Q: Which surface of the target does the binder cover?

A: The target is archaeal small ribosomal subunit protein uS10. The binder, a nanobody, covers its last strand, the loop leading into that strand and a neighbouring helix.

Q: Here is the target sequence: MGKAVIKLFSVDIAKLESVCDEIKAIAKKASIDMRGPIPLPTKRLRVPVRKSPCGSGRESYETWEMRVHKRLIDLQVNERALRYIMRIPIPKDVNIEMEILE

And here is the starting nanobody: QVQLVETGGGLVQPGGSLRLSCTASGYIDDDLSANWVRQAPGKGLEWLSGINYKGNMIYYVDSVKGRFTISRDNAKNTLYLQMNSLQPDDTAVYFCARGEGLVRSADDADYWGQGTQVTVSS

This is the structural model for those sequences.
């Protein structure tokens, strides 16, 4: 029996919430205690992108912003629940980092 | 038949870094996660970290989080463990293993490597 701290993050909030819902379903089915999902501060990645140069010495920039949405879930797990969580089909643009506490 | 071969072990000073590699020869089921496990002298198996086939679900035991980084390169069929800030109590034989869940005992994995020795000593 262990405790898991699960961090989920994605640029696609709809897919992020879908994965959170699947974790909730596993926790309910396994009757394990769960806290969250707790929204964490959205990370903003700003990348200055040079506009197409036209051969003059004049440069201008525009800023692209990428927003990384984050969720935190705490749950107590057993070996069976961990196996179900590890089998969740995770979309490519959702990333999960799980810390297992003993 | 699948073989897992670990490389990258050796002797390192405290505070040092090593990168372990585990190359699989052959096909391994996409359902199996890839894991690093170690066994210190006189102790049982200690699961350290795992990663799913896609590389987008990563697991760590709390004692190594922040120091060890798991990754994989599916084109090379290779699993990596970057180990930083090594201390003498990290001395162990390190194994890669493939199984359906966390690999905490010999029965938890379908495939095991032979192991590579990591020794942290001044």
């Amino acid at each position: 029996m262990g405790k898991a701290v699960i961090k989920l993050f994605s640029v696609d909030i709809a897919k992020l919430e879908s994965v959170c819902d699947e974790i909730k379903a596993i926790a309910k089915k396994a009757s394990i205690d769960m806290r969250g999902p707790i929204p964490l501060p959205t990370k903003r990645l700003r990348v200055p992108v040079r506009k197409s140069p036209c051969g003059s010495g004049r440069e201008s920039y525009e800023t692209w912003e990428m927003r990384v949405h984050k969720r935190l879930i705490d749950l107590q797990v057993n070996e069976r629940a961990l196996r179900y969580i590890m089998r969740i089909p995770i979309p490519k643009d959702v990333n999960i980092e799980m810390e297992i506490l003993e | 038949q699948v073989q897992l071969v670990e490389t990258g072990g050796g002797l390192v000073q405290p505070g040092g870094s090593l990168r372990l590699s585990c190359t699989a020869s052959g096909y391994i089921d996409d359902d199996l996660s890839a894991n690093w496990v170690r066994q210190a002298p006189g102790k049982g198996l200690e699961w350290l970290s795992g990663i799913n086939y896609k590389g987008n679900m990563i697991y760590y035991v709390d004692s190594v989080k922040g120091r060890f980084t798991i990754s994989r390169d599916n084109a090379k069929n290779t699993l990596y463990l970057q180990m930083n800030s090594l201390q003498p109590d990290d001395t162990a034989v390190y194994f890669c293993a493939r199984g359906e869940g966390l690999v905490r005992s010999a029965d938890d994995a379908d495939y095991w490597g032979q192991g590579t020795q990591v020794t942290v000593s001044s």

How should I read the comparisons?

A: All structures and binding effects here are computed, not measured. Each step changes the running best, initially the starting nanobody, and is compared with it. Numbering is sequential along each chain, with no antibody scheme.

Q: The first step is N56Y. Asn56 in CDR2 touches target Ile90 and Asn95 and hydrogen-bonds to the backbone of Pro91 and Val94, while its own backbone pairs with Ile96. What happens?

A: Tyrosine is predicted to impair binding severely, and no reliable pose emerges. The ring probably cannot reproduce the small amide's hydrogen bonds to the target loop.

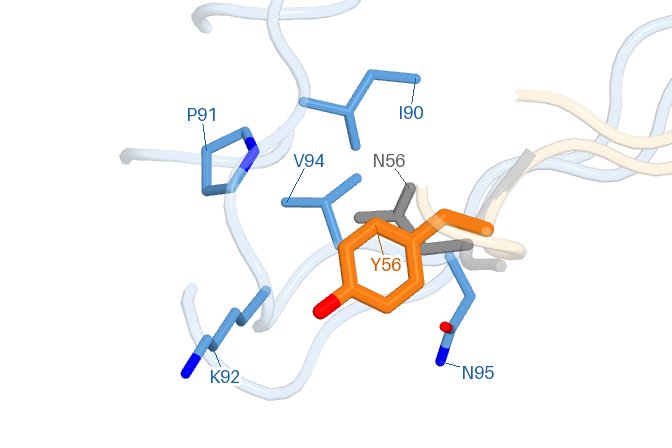
N56Y beside target Ile90, Pro91 and Val94, with the old side chain gray, the new one orange and target residues blue. Dashes in these pictures mark polar contacts in a single prediction; the text goes by what most predictions agree on, which may be fewer bonds.

Q: What about N56G+R104H? Arg104 in CDR3 forms a salt bridge with target Glu79.

A: The pair is predicted to impair binding greatly, leaving the nanobody's placement uncertain. Glycine lacks the amide and histidine is mostly uncharged, so either loss could matter.

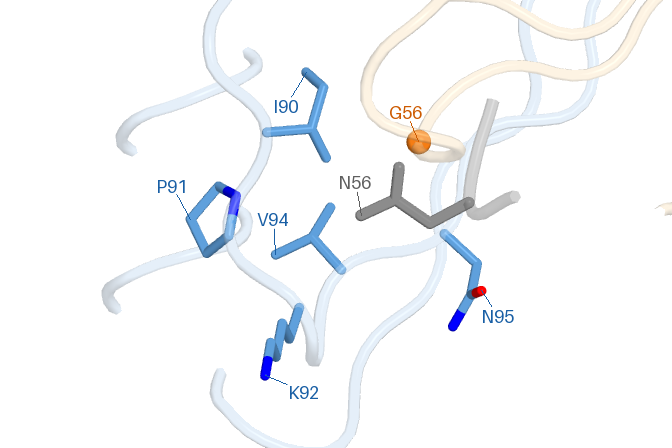
N56G laid onto the earlier pose, near target Pro91, Val94 and Asn95.

Q: In M57L+G101E, Met57 starts against target Met86, Ile90 and Ile96, and Gly101 grazes Met86. How does this fare?

A: It is predicted to impair binding sharply, with no dependable pose. Branched leucine may fit the hydrophobic patch poorly, or glutamate may bring an unwelcome charge beside it.

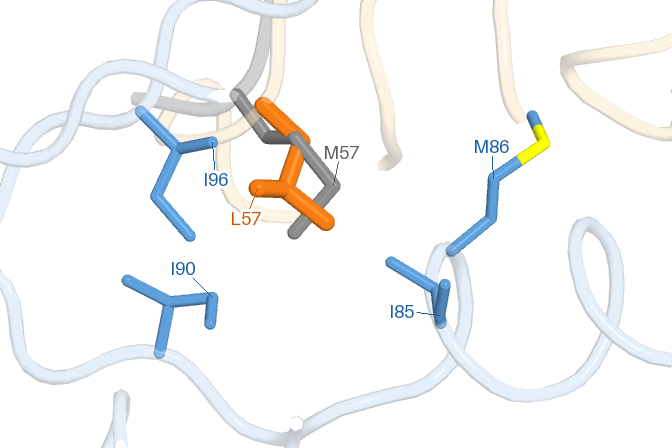
M57L laid onto the earlier pose, near target Met86, Ile90 and Ile96.

Q: And N56G+L102V, where Leu102 rests on target Met86?

A: A large impairment is predicted, and the complex has no trustworthy arrangement. Losing Asn56's side-chain hydrogen bonds is a plausible cause, though the shorter valine may contribute.

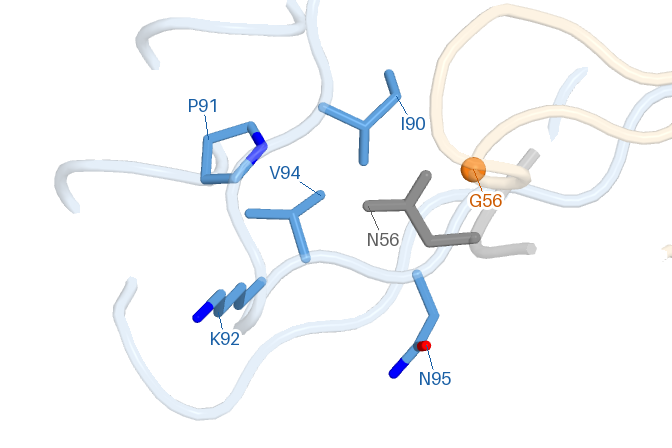
N56G beside target Ile90, Pro91 and Val94.

Q: Tyr59 lies against target Met86 and Met98. What does Y59K do?

A: On its own, it is predicted to impair binding severely. No pose is convincing. Two methionines probably make poor neighbours for a charged amine, favoring a more hydrophobic partner.

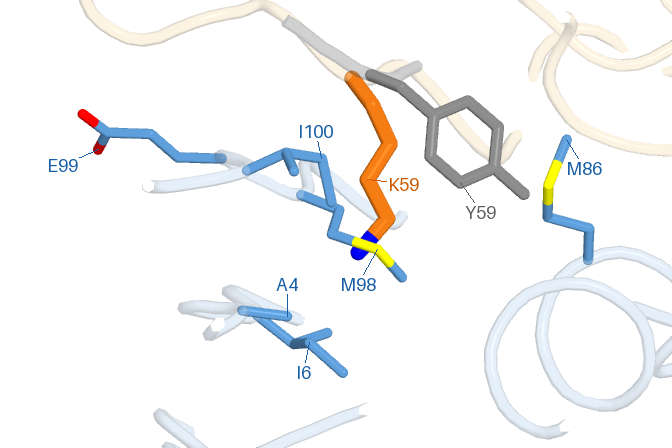
Y59K laid onto the earlier pose, near target Met86, Met98 and Ile100.

Q: Next is K54A+I58K. Lys54 hydrogen-bonds to the backbone of target Ile90, and Ile58 pairs backbone to backbone with target Ile96 and Met98. What is the result?

A: The step is predicted to improve binding greatly and becomes the running best. Ala54 makes no lasting contact, Lys58 keeps the pairing, and binder Lys65 stops packing against target Glu97. These contacts do not explain the gain. Lys58 might complement the nearby acidic Glu97, but neither change is isolated.

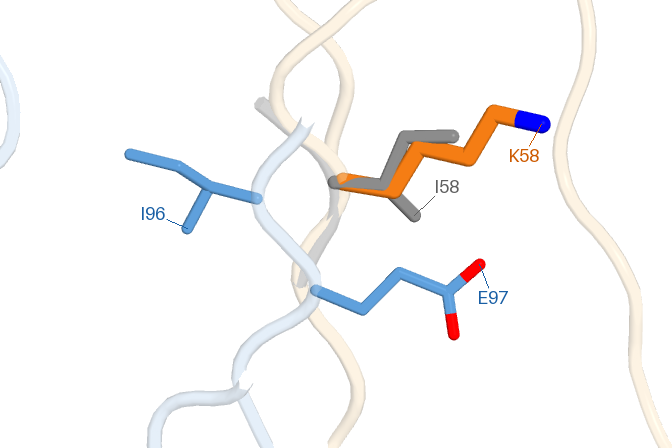
I58K beside target Ile96 and Glu97.

Q: In this running best, Arg104 bridges to both Glu79 and Glu102 of the target. How does R104L compare?

A: Leucine is predicted to impair binding heavily. It touches Glu79, but both salt bridges disappear, as does one between binder Glu100 and target Arg83. This acidic corner appears to prefer a positive charge.

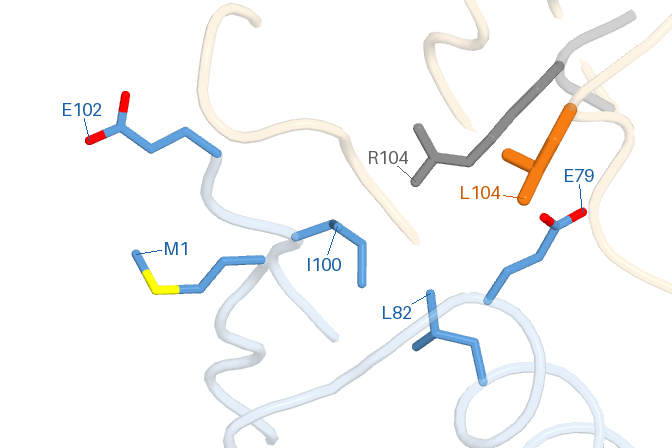
R104L beside target Glu79, Leu82 and Glu102.

Q: What does N56Y do in this background, where Asn56 has the same contacts as before?

A: Again it is predicted to impair binding severely, with no settled pose. The changes at binder positions 54 and 58 apparently cannot compensate for a poor fit at the loop.

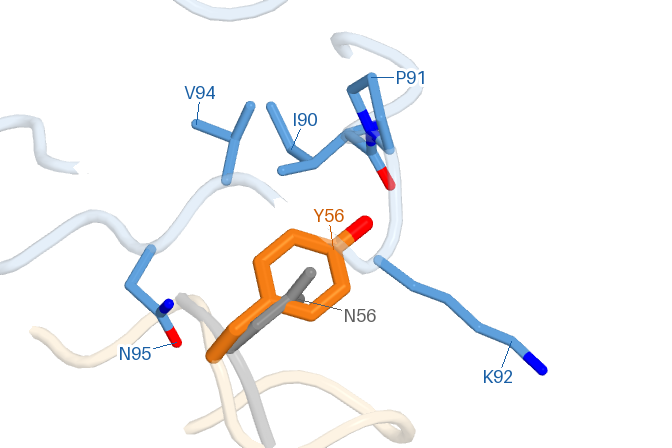
N56Y laid onto the earlier pose, near target Pro91, Val94 and Asn95.

Q: Leu102 now sits against target Leu82 and Met86. What follows from L102G?

A: It is predicted to impair binding. Glycine only brushes target Leu82 and Arg83, and binder Glu100 loses its bridge to Arg83. Although binder Met57 gains contact with target Ile85, the lost coverage of the helix probably counts for more.

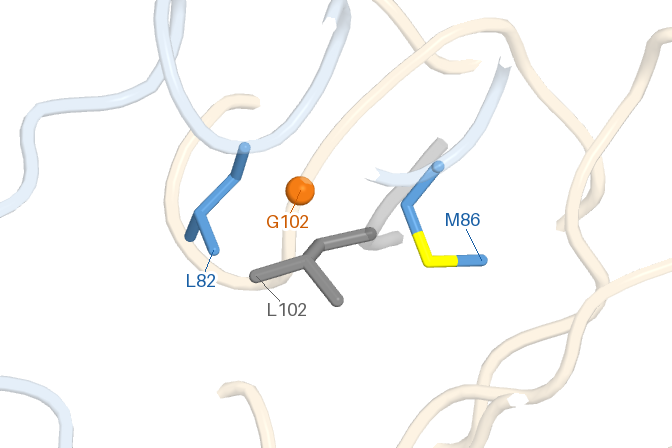
L102G beside target Leu82 and Met86.

Q: How about E100R+A106R? Glu100 has that bridge to target Arg83, and Ala106 has no persistent contact.

A: Together they are predicted to improve binding, and both carry forward. Arg100 makes a backbone hydrogen bond to target Arg83 but sits near the like-charged Arg87, while Arg106 finds no steady partner. Extra positive charge may suit the target's nearby glutamates, though the contacts give no clear explanation.

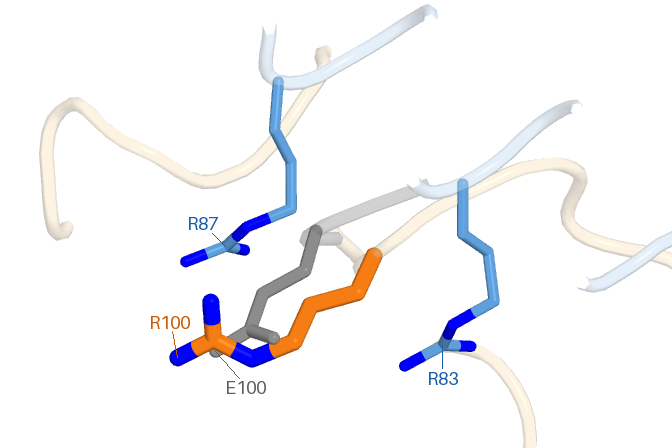
E100R beside target Arg83 and Arg87.

Q: Consider M57D+R104H. Met57 touches target Ile90 and Ile96, and Arg104 holds its two salt bridges. What is expected?

A: This step is predicted to impair binding greatly, and the docking is uncertain. Aspartate would put a charge against hydrophobic residues, while histidine would probably weaken the bridges.

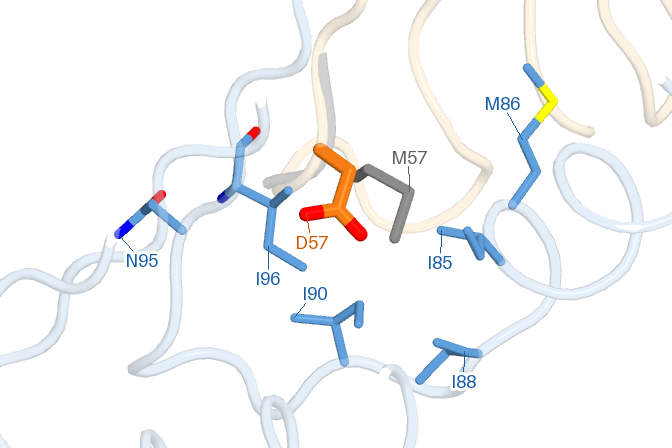
M57D laid onto the earlier pose, near target Met86, Ile90 and Ile96.

Q: And N56G+G101M, with Asn56 bonded to the target loop and Gly101 just reaching target Met86?

A: The prediction is a large impairment, without a credible pose. Every variant containing Gly56 shares this outcome, which points to the missing amide, although that change never appears alone.

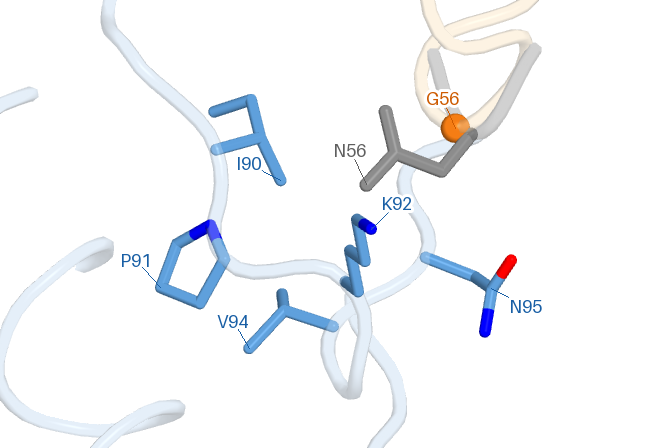
N56G laid onto the earlier pose, near target Ile90, Pro91 and Val94.

Q: D31G+R104Y replaces Asp31 in CDR1, which has no stable target contact, and the doubly bridged Arg104. How does it do?

A: The combination is predicted to impair binding. Gly31 has no steady contact either, Tyr104 only skims target Glu79 and Glu102, and binder Leu102 loses its packing against target Leu82. The missing salt bridges are a likely contributor.

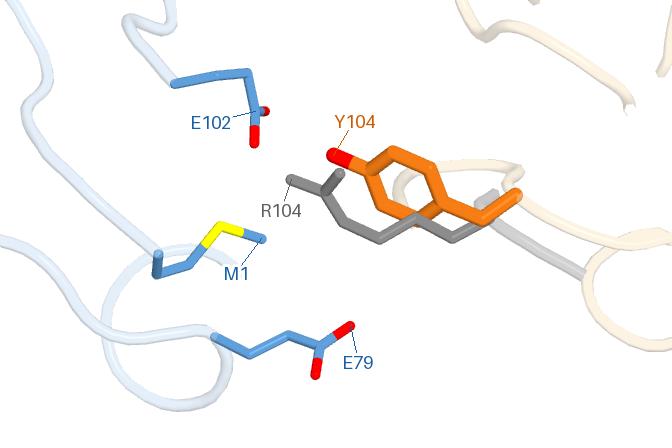
R104Y beside target Met1, Glu79 and Glu102.

Q: What of G101A+L102V? Gly101 lightly touches target Met86, and Leu102 covers both Leu82 and Met86.

A: These changes are predicted to impair binding. Ala101 settles against Met86, but Val102 makes only glancing contact with target Glu79 and Leu82. Valine may be too short to cover the helix.

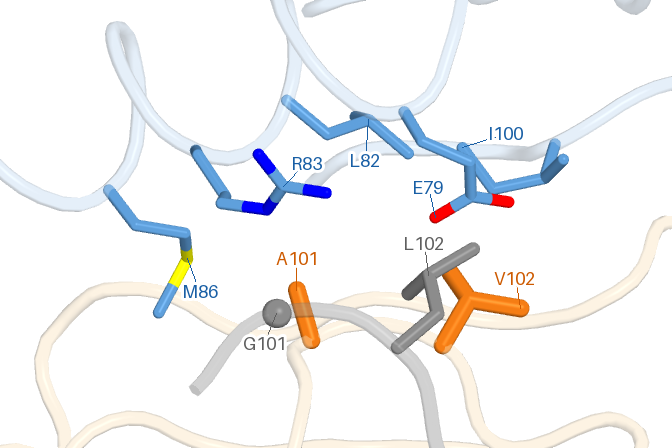
G101A+L102V beside target Glu79, Leu82 and Met86.

Q: Starting from those same contacts, what does G101Q+L102R give?

A: It is predicted to leave binding about the same, so the running best stays. Gln101 touches and hydrogen-bonds to target Arg83. Arg102 lies against target Glu79 and Ile100 and forms salt bridges with Glu79 and Glu102. New polar contacts may offset the lost leucine packing.

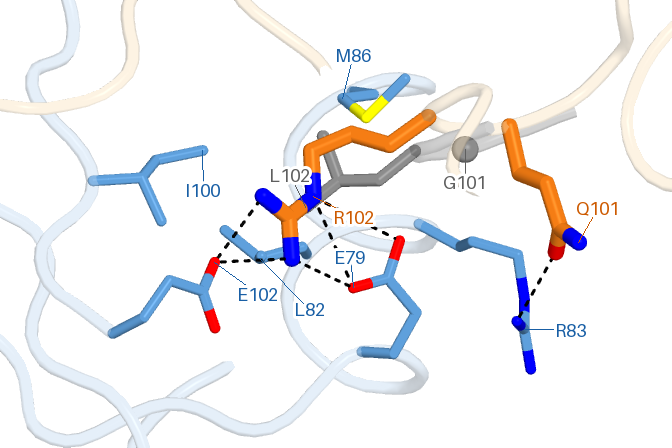
G101Q+L102R beside target Glu79, Arg83, Ile100 and Glu102.

Q: N56W+Y59M replaces Asn56 at the target loop and Tyr59 against target Met86 and Met98. What happens?

A: The two are predicted to impair binding severely, with no well-defined pose. Tryptophan probably suits the loop no better than tyrosine, but the effect of Met59 cannot be separated out.

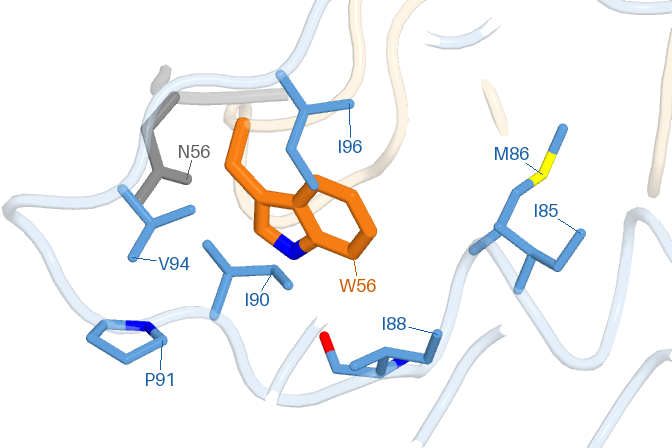
N56W beside target Ile90, Pro91, Val94 and Ile96.

Q: And Y59I+R104Y, with Tyr59 on those methionines and Arg104 bridging target Glu79 and Glu102?

A: Predicted binding is essentially unchanged, and neither change is kept. Ile59 touches both methionines plus target Ile100, while Tyr104 leans on Glu79. Binder Met57 and Val61 also gain contacts with target Ile85 and Glu102, respectively. The added packing may compensate for the lost bridges.

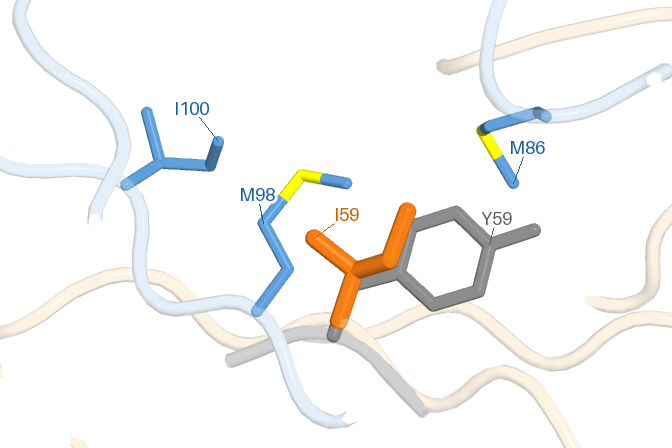
Y59I beside target Met86, Met98 and Ile100.

Q: Ser33 in CDR1 makes no consistent contact with the target. What does S33L do?

A: Leucine is predicted to improve binding, giving a new running best. It grazes target Met86, while binder Asn56 stops packing against target Ile90. It may extend the hydrophobic surface around Met86, though so light a contact explains little.

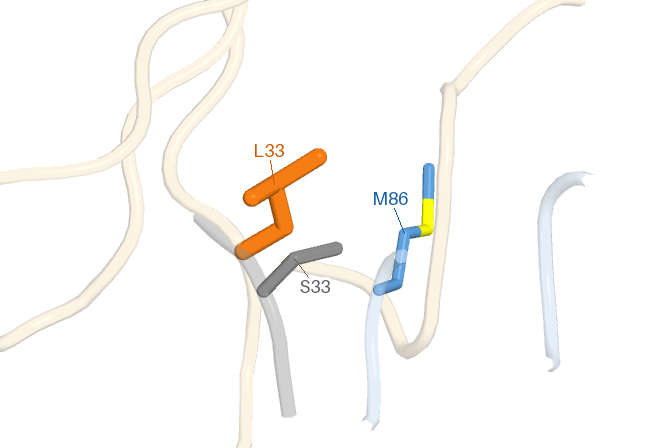
S33L beside target Met86.

Q: Which design is best overall?

A: The one carrying S33L+K54A+I58K+E100R+A106R. It is predicted to improve binding greatly over the start, and its interface is modelled with confidence. Its sequence is: QVQLVETGGGLVQPGGSLRLSCTASGYIDDDLLANWVRQAPGKGLEWLSGINYAGNMKYYVDSVKGRFTISRDNAKNTLYLQMNSLQPDDTAVYFCARGRGLVRSRDDADYWGQGTQVTVSS

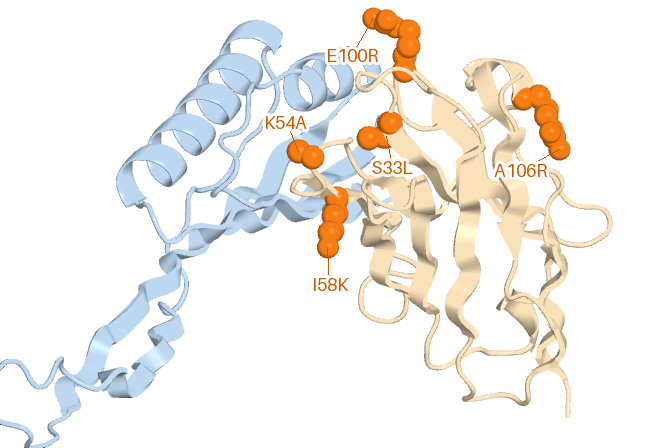
The final complex, with the target pale blue, the binder pale orange and side chains that differ from the start as orange spheres.

Q: What does this target want from a binder?

A: The predictions favor a binder strand paired with the target's, with the backbones of binder positions 56, 58, 60 and 62 bonding to target Ile96, Met98 and Ile100. Alongside it, binder Trp47 touches target Ile100 and binder Lys65 bridges to target Glu97, though neither is varied.

Among binder side chains, they favor Asn56's small amide at the loop, hydrophobic Met57, Tyr59 and Leu102 over the patch around target Met86, and Leu33 at its edge. Positive Arg104 suits target Glu79 and Glu102. K54A+I58K and E100R+A106R are supported only as pairs.

They disfavor replacing Asn56, putting charge at 59 and probably 57, shortening Leu102, and removing Arg104's charge without adding contacts elsewhere.